User: The target is a putative pterin-4-alpha-carbinolamine dehydratase from Limnohabitans sp. 103DPR2.

Target sequence: MTLERLDPDQIEACMKNLHQWQHAVSESCITKEWRFANFKTAIAMLVKVSELAEQHNHHPEMVSAYTTVRIKLWTHDVQGLSTKDFELAQAIDNLVAQVF

Starting antibody Fv, with heavy (HC) and light (LC) chains each numbered sequentially: VH: QVQLVESGGGLIQPGGSLRLSCAVSGFSISDNAMTWVRQAPGKGLEWVSVIKIEGKTYYADSVVGRFTISRDNSKNTLYLQMNSLRAEDTAVYYCASGDLNYFALGALDYWGQGTLVTVSS VL: DIQMTQSPSTLSASVGDRVTITCRASQSIYYFLAWYQQKPGKAPKLLIYDANKLASGVPSRFSGSGSGTEFTLTISSLQPDDFATYYCQQLGYQPPHTFGQGTKVDIK

Predicted structure:
Amino acid sequence: MTLERLDPDQIEACMKNLHQWQHAVSESCITKEWRFANFKTAIAMLVKVSELAEQHNHHPEMVSAYTTVRIKLWTHDVQGLSTKDFELAQAIDNLVAQVF
Amino acid sequence: QVQLVESGGGLIQPGGSLRLSCAVSGFSISDNAMTWVRQAPGKGLEWVSVIKIEGKTYYADSVVGRFTISRDNSKNTLYLQMNSLRAEDTAVYYCASGDLNYFALGALDYWGQGTLVTVSS
Amino acid sequence: DIQMTQSPSTLSASVGDRVTITCRASQSIYYFLAWYQQKPGKAPKLLIYDANKLASGVPSRFSGSGSGTEFTLTISSLQPDDFATYYCQQLGYQPPHTFGQGTKVDIK
Repeated sequence: MTLERLDPDQIEACMKNLHQWQHAVSESCITKEWRFANFKTAIAMLVKVSELAEQHNHHPEMVSAYTTVRIKLWTHDVQGLSTKDFELAQAIDNLVAQVF
Repeated sequence: QVQLVESGGGLIQPGGSLRLSCAVSGFSISDNAMTWVRQAPGKGLEWVSVIKIEGKTYYADSVVGRFTISRDNSKNTLYLQMNSLRAEDTAVYYCASGDLNYFALGALDYWGQGTLVTVSS
Repeated sequence: DIQMTQSPSTLSASVGDRVTITCRASQSIYYFLAWYQQKPGKAPKLLIYDANKLASGVPSRFSGSGSGTEFTLTISSLQPDDFATYYCQQLGYQPPHTFGQGTKVDIK
């Protein structure tokens, strides 16, 4: 599959299928933050996200601050957002909603 | 080697109570969402309840207020307390889990053999 | 709650036939759908997750397609081992994660 940079209309449409992700237009990325009941659970979520990243062959920036996890997605090869970013973002939303 | 083994089924009269157990080996139940699914004789699968990693619980409308899912992490055992049982609760009850070590997150890759609950006068 | 409508309820087919089973969701579940196979007296076995991804060890004659509200399980060339009942399960954002009513595949 050939990766292409999404245009603003495509990004808007993809964003509608996500839950509480933010589009950082100036950085050409999407971000989301979660807060968990304790640090151990936040780390467990990061471990599961790393497994999704490997499955999708697409890897986010991940930040852990105690019980808070922030994830940032973009596609270096297109210097912006691609379908891979939105596919992984949806998988992460689903992981948290179904398992955590 | 993952194994899920249900127990505690049996014959009970309407209005009675039973507690099902699911003994788990091969992974820690505190690391997984754990699900109960039932199947009435000759019928399809029905989702019953889940307990998620952070302990939040959800129930099908058909059982909410009567059934309680719980777990004992020190015994690696999942429970389903069933109260005010009705004839329509007659089913094989399965415990199930996704495989959180690889691809099938959320989907139920591991299943026990099931335990039969019969609610009959 | 999301209702899953599965069709047909039963079908008969010969070895080598192409078999198609459909599930419809009462509201969008994007691609979060699983397919299971169940043989009499056995627990269900996961076949497909995320609408179109094969579970480990599942033969390539099984495939899934669809998104949103309409999904299809296809067996490209039915084998004797495929005589079973098939269920879809929606894994949408919020529980409950309901199953379809099932499709029994009988081999002529």

Reply: All structures and effects on binding here are computed estimates, with no experiment behind them.

User: What does HC K52F + LC F32L do to the starting template?

Reply: HC K52, in CDR-H2, hydrogen-bonds to the backbone of target A97 and lies against V99 and F100. LC F32, in CDR-L1, rests on target N94. Predicted affinity decreases sharply, and the template stays. No reliable bound structure emerges, so there are no new contacts to read, and neither edit can be blamed separately.

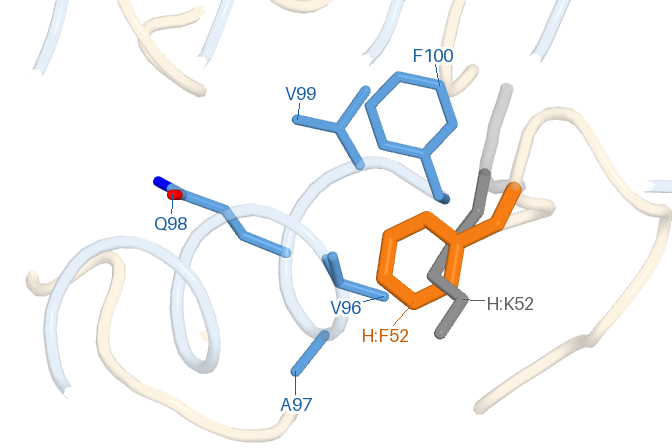
HC K52F beside target V96 to F100, with the old side chain gray, the new one orange and target residues blue. In every panel, a dashed line is a polar contact in that particular model; the discussion ignores those that don't recur across predictions.

User: What about LC F32Y?

Reply: This adds a hydroxyl to the ring lying on target N94. Predicted affinity is essentially unchanged, so the template keeps F32. The tyrosine holds on to N94 and also reaches target Q90, suggesting room for a polar tip without much reward for it.

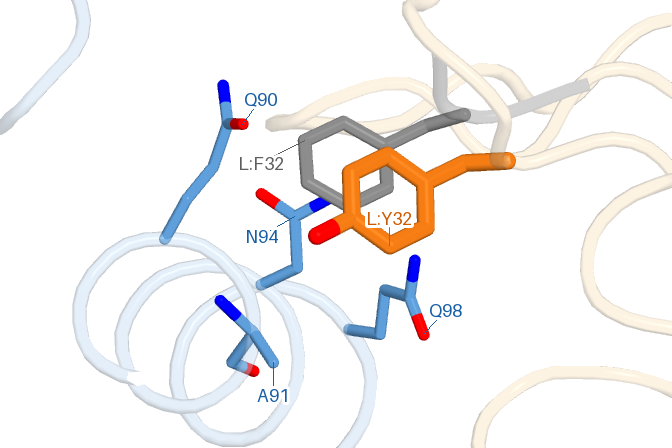
LC F32Y with target Q90, A91, N94 and Q98.

User: How does HC E54I fare?

Reply: HC E54, in CDR-H2, touches target F36, A37 and T41 and hydrogen-bonds to the A37 backbone. The variant is a far poorer predicted binder, with no dependable placement on the target. Isoleucine cannot make that side-chain hydrogen bond, so the glutamate may be a polar anchor on this target loop. E54 stays.

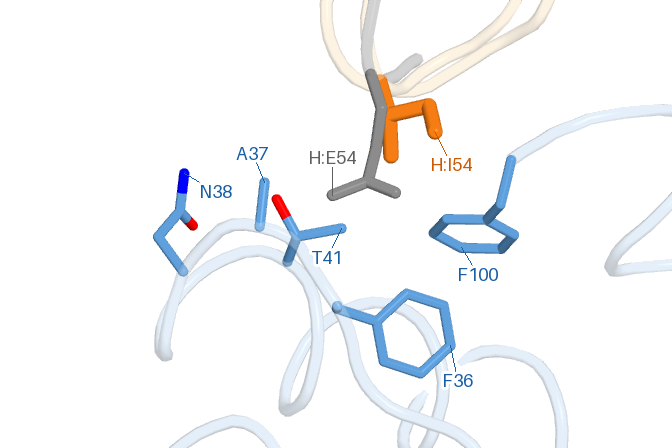
HC E54I overlaid on the template's pose, near target F36, A37, N38, T41 and F100.

User: And HC L100V, in CDR-H3?

Reply: The leucine only grazes target K48 and E51. Predicted affinity holds about level, and the template is retained. The shorter valine has no lasting contact with the target, so those marginal touches were probably worth little.

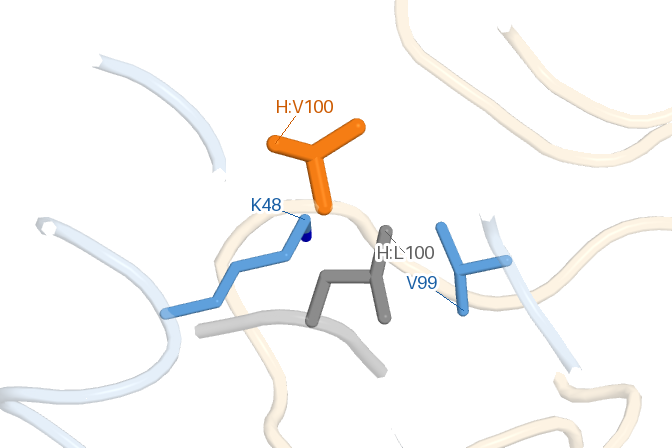
HC L100V with target K48 and V99.

User: What happens with HC K52I + LC F32W?

Reply: These replace the lysine at target A97, V99 and F100 and the ring on target N94. The result is a comparable predicted binder, and neither edit is kept. HC I52 still meets V99 and F100 but lacks the hydrogen bond, while HC A33 loses touch with V99. LC W32 covers target A91 as well as N94. The lysine's bond appears dispensable in this pairing, though the larger ring might be offsetting its loss.

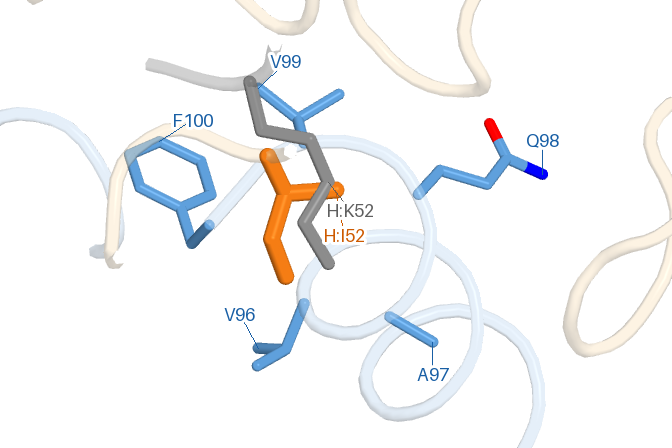
HC K52I alongside target V96 to F100.

User: What comes of LC F32I + LC Y49F?

Reply: LC F32 sits on target N94, while LC Y49, in the framework, has no persistent target contact. Predicted affinity decreases steeply, leaving the template as it is. The complex cannot be modeled with confidence. Both variants with an aliphatic residue at LC 32 have fared badly, which hints that a flat ring suits N94, but each carried a second edit.

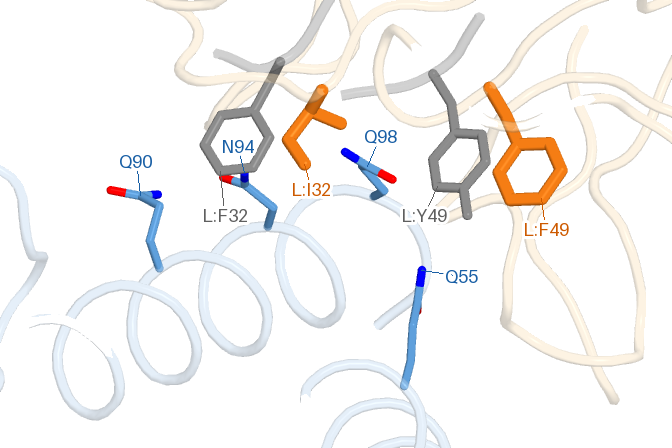
LC F32I + LC Y49F with target Q55, Q90, N94 and Q98.

User: What does HC Y102K + LC F32Y give?

Reply: HC Y102, in CDR-H3, makes no regular contact with the target, and LC F32 still rests on target N94. The pair yields a better predicted binder and becomes the template. The backbone of HC K102 hydrogen-bonds to target K48, LC Y32 stays on N94, and the HC G106 backbone gains a bond to target Q98. Since LC F32Y alone made little difference, the lysine is the likelier contributor, perhaps by letting the loop settle differently.

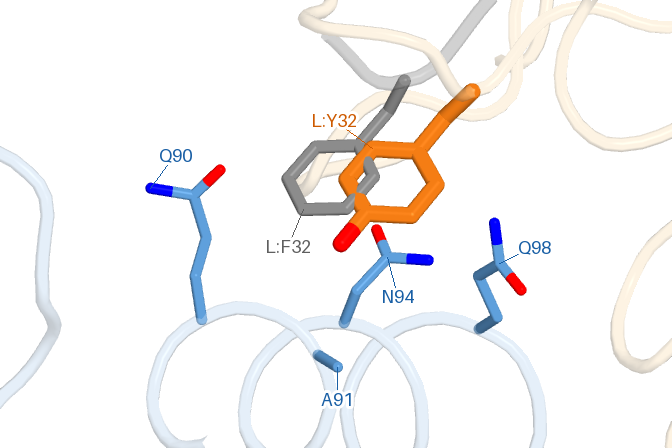
LC F32Y shown against target Q90, A91, N94 and Q98.

User: How about HC G106F?

Reply: That CDR-H3 glycine has just the backbone bond to target Q98. This step gives a much poorer predicted binder, so glycine remains. The phenylalanine touches target N94, L95, Q98 and V99, but the hydrogen bond disappears, and HC E54 loses the packing and backbone bond it had with target F100. A bulky ring here may push the antibody out of position despite touching more residues.

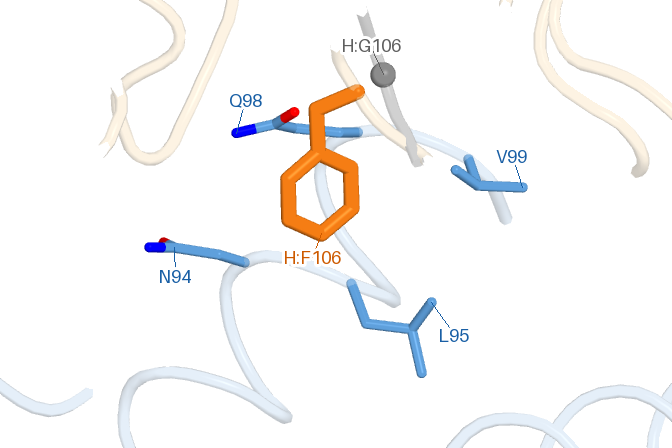
HC G106F with target N94, L95, Q98 and V99.

User: What is the effect of HC D31Y + HC A33F, in CDR-H1?

Reply: In the template, HC D31 forms a salt bridge with target K40, and HC A33 touches target V99. Predicted affinity hardly moves, and the pair is not adopted. Y31 lies against K40 in place of the charge pairing, and F33 remains on V99. Both rings seem to fit, with no net benefit together.

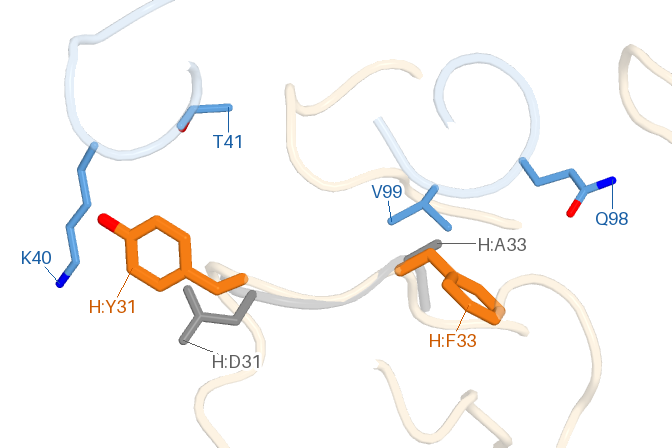
HC A33F + HC D31Y near target K40, T41, Q98 and V99.

User: And HC A104N?

Reply: This CDR-H3 alanine has no sustained contact with the target. Predicted affinity increases, and N104 joins the template. The asparagine makes no sustained contact either, and the bond from HC G106 to target Q98 is lost. The contacts do not explain the gain; an effect on loop shape is only a guess.

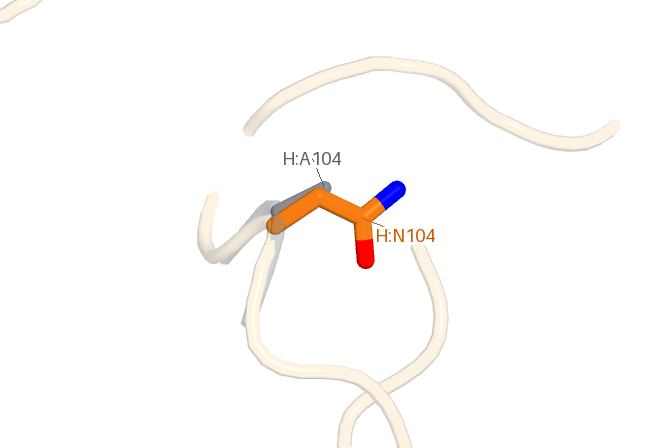
HC A104N, with no target residue near enough to draw.

User: What about LC G92L + LC P95F, in CDR-L3?

Reply: LC G92 brushes target N94, and LC P95 brushes target A97. The variant is a poorer predicted binder, so both edits are dropped. L92 still only skims N94, F95 meets target Q98, and LC Y93 trades target H19 for N94. HC E54 also loses its hold on target F100. Glycine and proline often set a loop's shape, so replacing both may shift how the antibody sits.

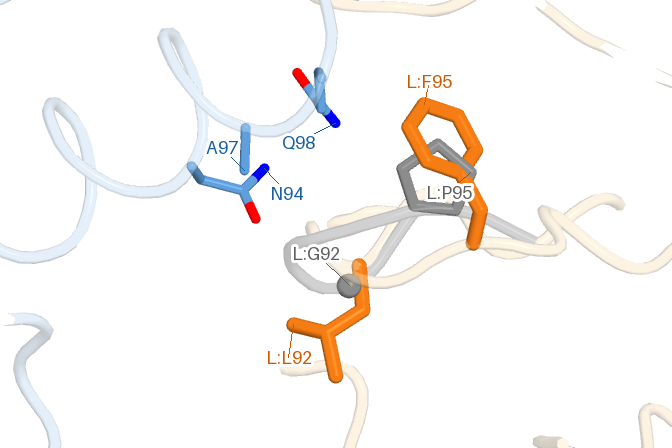
LC P95F + LC G92L with target N94, A97 and Q98.

User: How does HC K52Y do?

Reply: The lysine bonds to the target A97 backbone and lies along V99 and F100. Predicted affinity decreases greatly, and K52 stays. Tyrosine keeps that bond and touches everything from A97 to F100, but LC Q94 comes off target A97 and LC H97 off target Q98. A ring here may crowd out CDR-L3, which would fit the poor result of the pair containing phenylalanine and the neutral result of the one containing isoleucine.

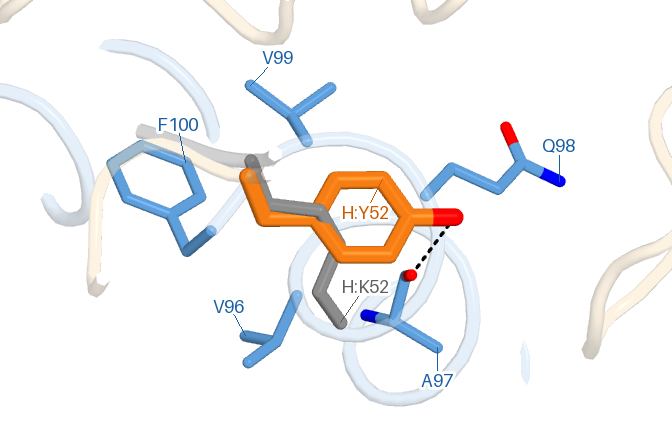
HC K52Y next to target V96 to F100.

User: What happens with LC Y32F + LC H97F?

Reply: LC Y32 rests on target N94, and LC H97, in CDR-L3, on target Q98. Together the edits make a poorer predicted binder, and the template stands. F32 touches target A91 and N94, and F97 stays on Q98. New hydrogen bonds link HC K52 to target V96, HC G106 to Q98 and LC Y31 to target H56. However, HC E54 releases target F100, and LC Q94 releases target A97. Because the two rings at LC 32 behaved alike earlier, losing the polar histidine is the likelier cause, though it is not tested alone.

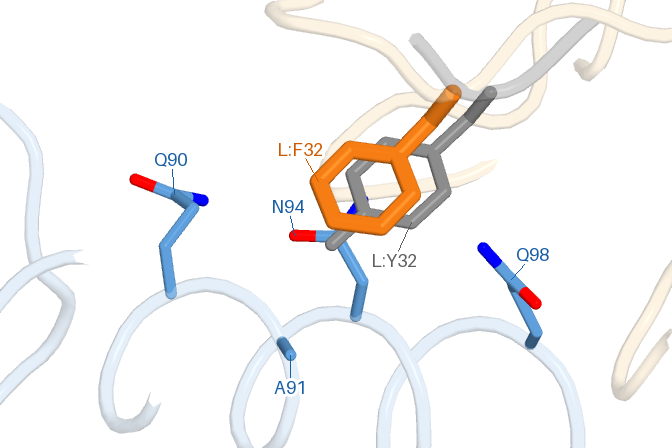
LC Y32F with target Q90, A91, N94 and Q98.

User: What does HC L105P do?

Reply: This CDR-H3 leucine lies against target L95. With proline, predicted affinity increases, and the edit enters the template. P105 keeps L95 and adds target K48 and V99. Its compact ring probably nestles between the target helices, and it may also stiffen the loop.

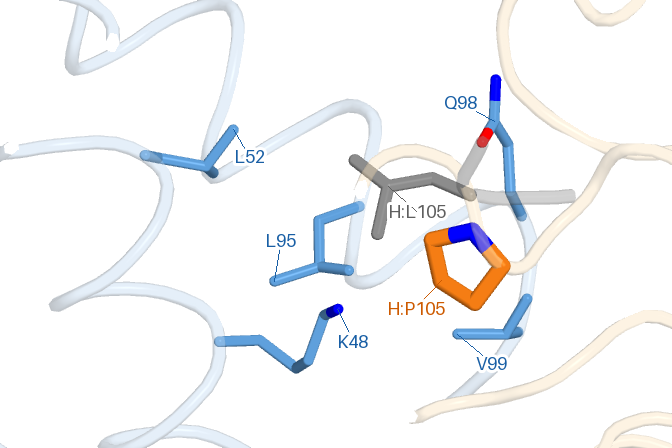
HC L105P among target K48, L52, L95, Q98 and V99.

User: And LC Y93G?

Reply: The CDR-L3 tyrosine touches target H19, D93 and A97. The glycine variant is a better predicted binder and is carried forward. The ring's contacts vanish, and the G93 backbone hydrogen-bonds to target N94. Removing the side chain may let the loop draw closer to the helix.

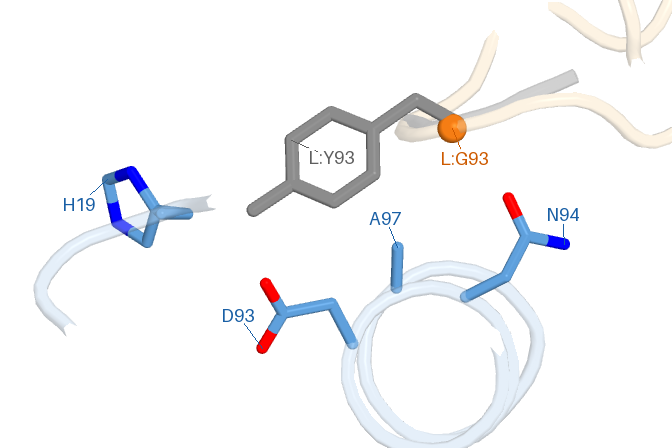
LC Y93G with target H19, D93, N94 and A97.

User: Which design comes out best, and what does this target want?

Reply: The best carries HC Y102K + HC A104N + HC L105P + LC F32Y + LC Y93G. It is a far better predicted binder than the start, with a confidently modeled interface.

Its sequence: VH: QVQLVESGGGLIQPGGSLRLSCAVSGFSISDNAMTWVRQAPGKGLEWVSVIKIEGKTYYADSVVGRFTISRDNSKNTLYLQMNSLRAEDTAVYYCASGDLNKFNPGALDYWGQGTLVTVSS VL: DIQMTQSPSTLSASVGDRVTITCRASQSIYYYLAWYQQKPGKAPKLLIYDANKLASGVPSRFSGSGSGTEFTLTISSLQPDDFATYYCQQLGGQPPHTFGQGTKVDIK

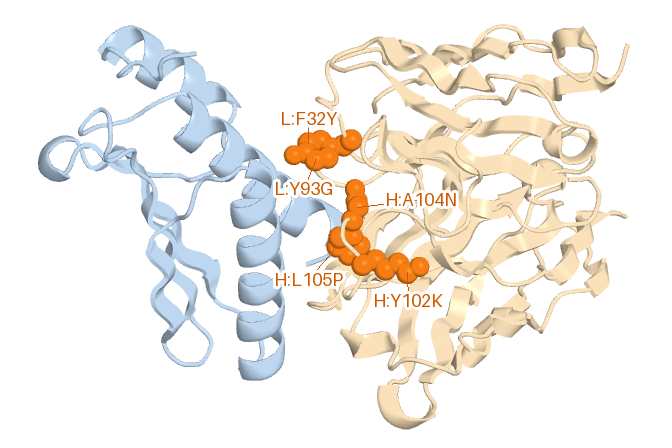
The whole final complex, with the target pale blue, the binder pale orange and the changed side chains as orange spheres.

The predictions favor a close grip on the target's C-terminal stretch, Q90 to F100. On the HC side, K52 and I53 cover target V99 and F100 and bond to the target backbone, while polar E54 holds target A37 and F100. HC D31 pairs with target K40, although it appears replaceable. In CDR-H3, the favored residues are compact P105 against target K48, L95 and V99, K102 with its backbone bonded to K48, N104 for reasons unknown, and glycine at 106.

On the LC side, the predictions favor an aromatic ring at 32 over target N94, glycine at 93, and keeping H97 on target Q98, with the L91 backbone bonding to N94 and Q98. They argue against rings at HC 52 or HC 106, isoleucine at HC 54, and replacing LC G92 and P95 together. Added bulk can touch more of this target yet lower predicted affinity, apparently by loosening contacts elsewhere.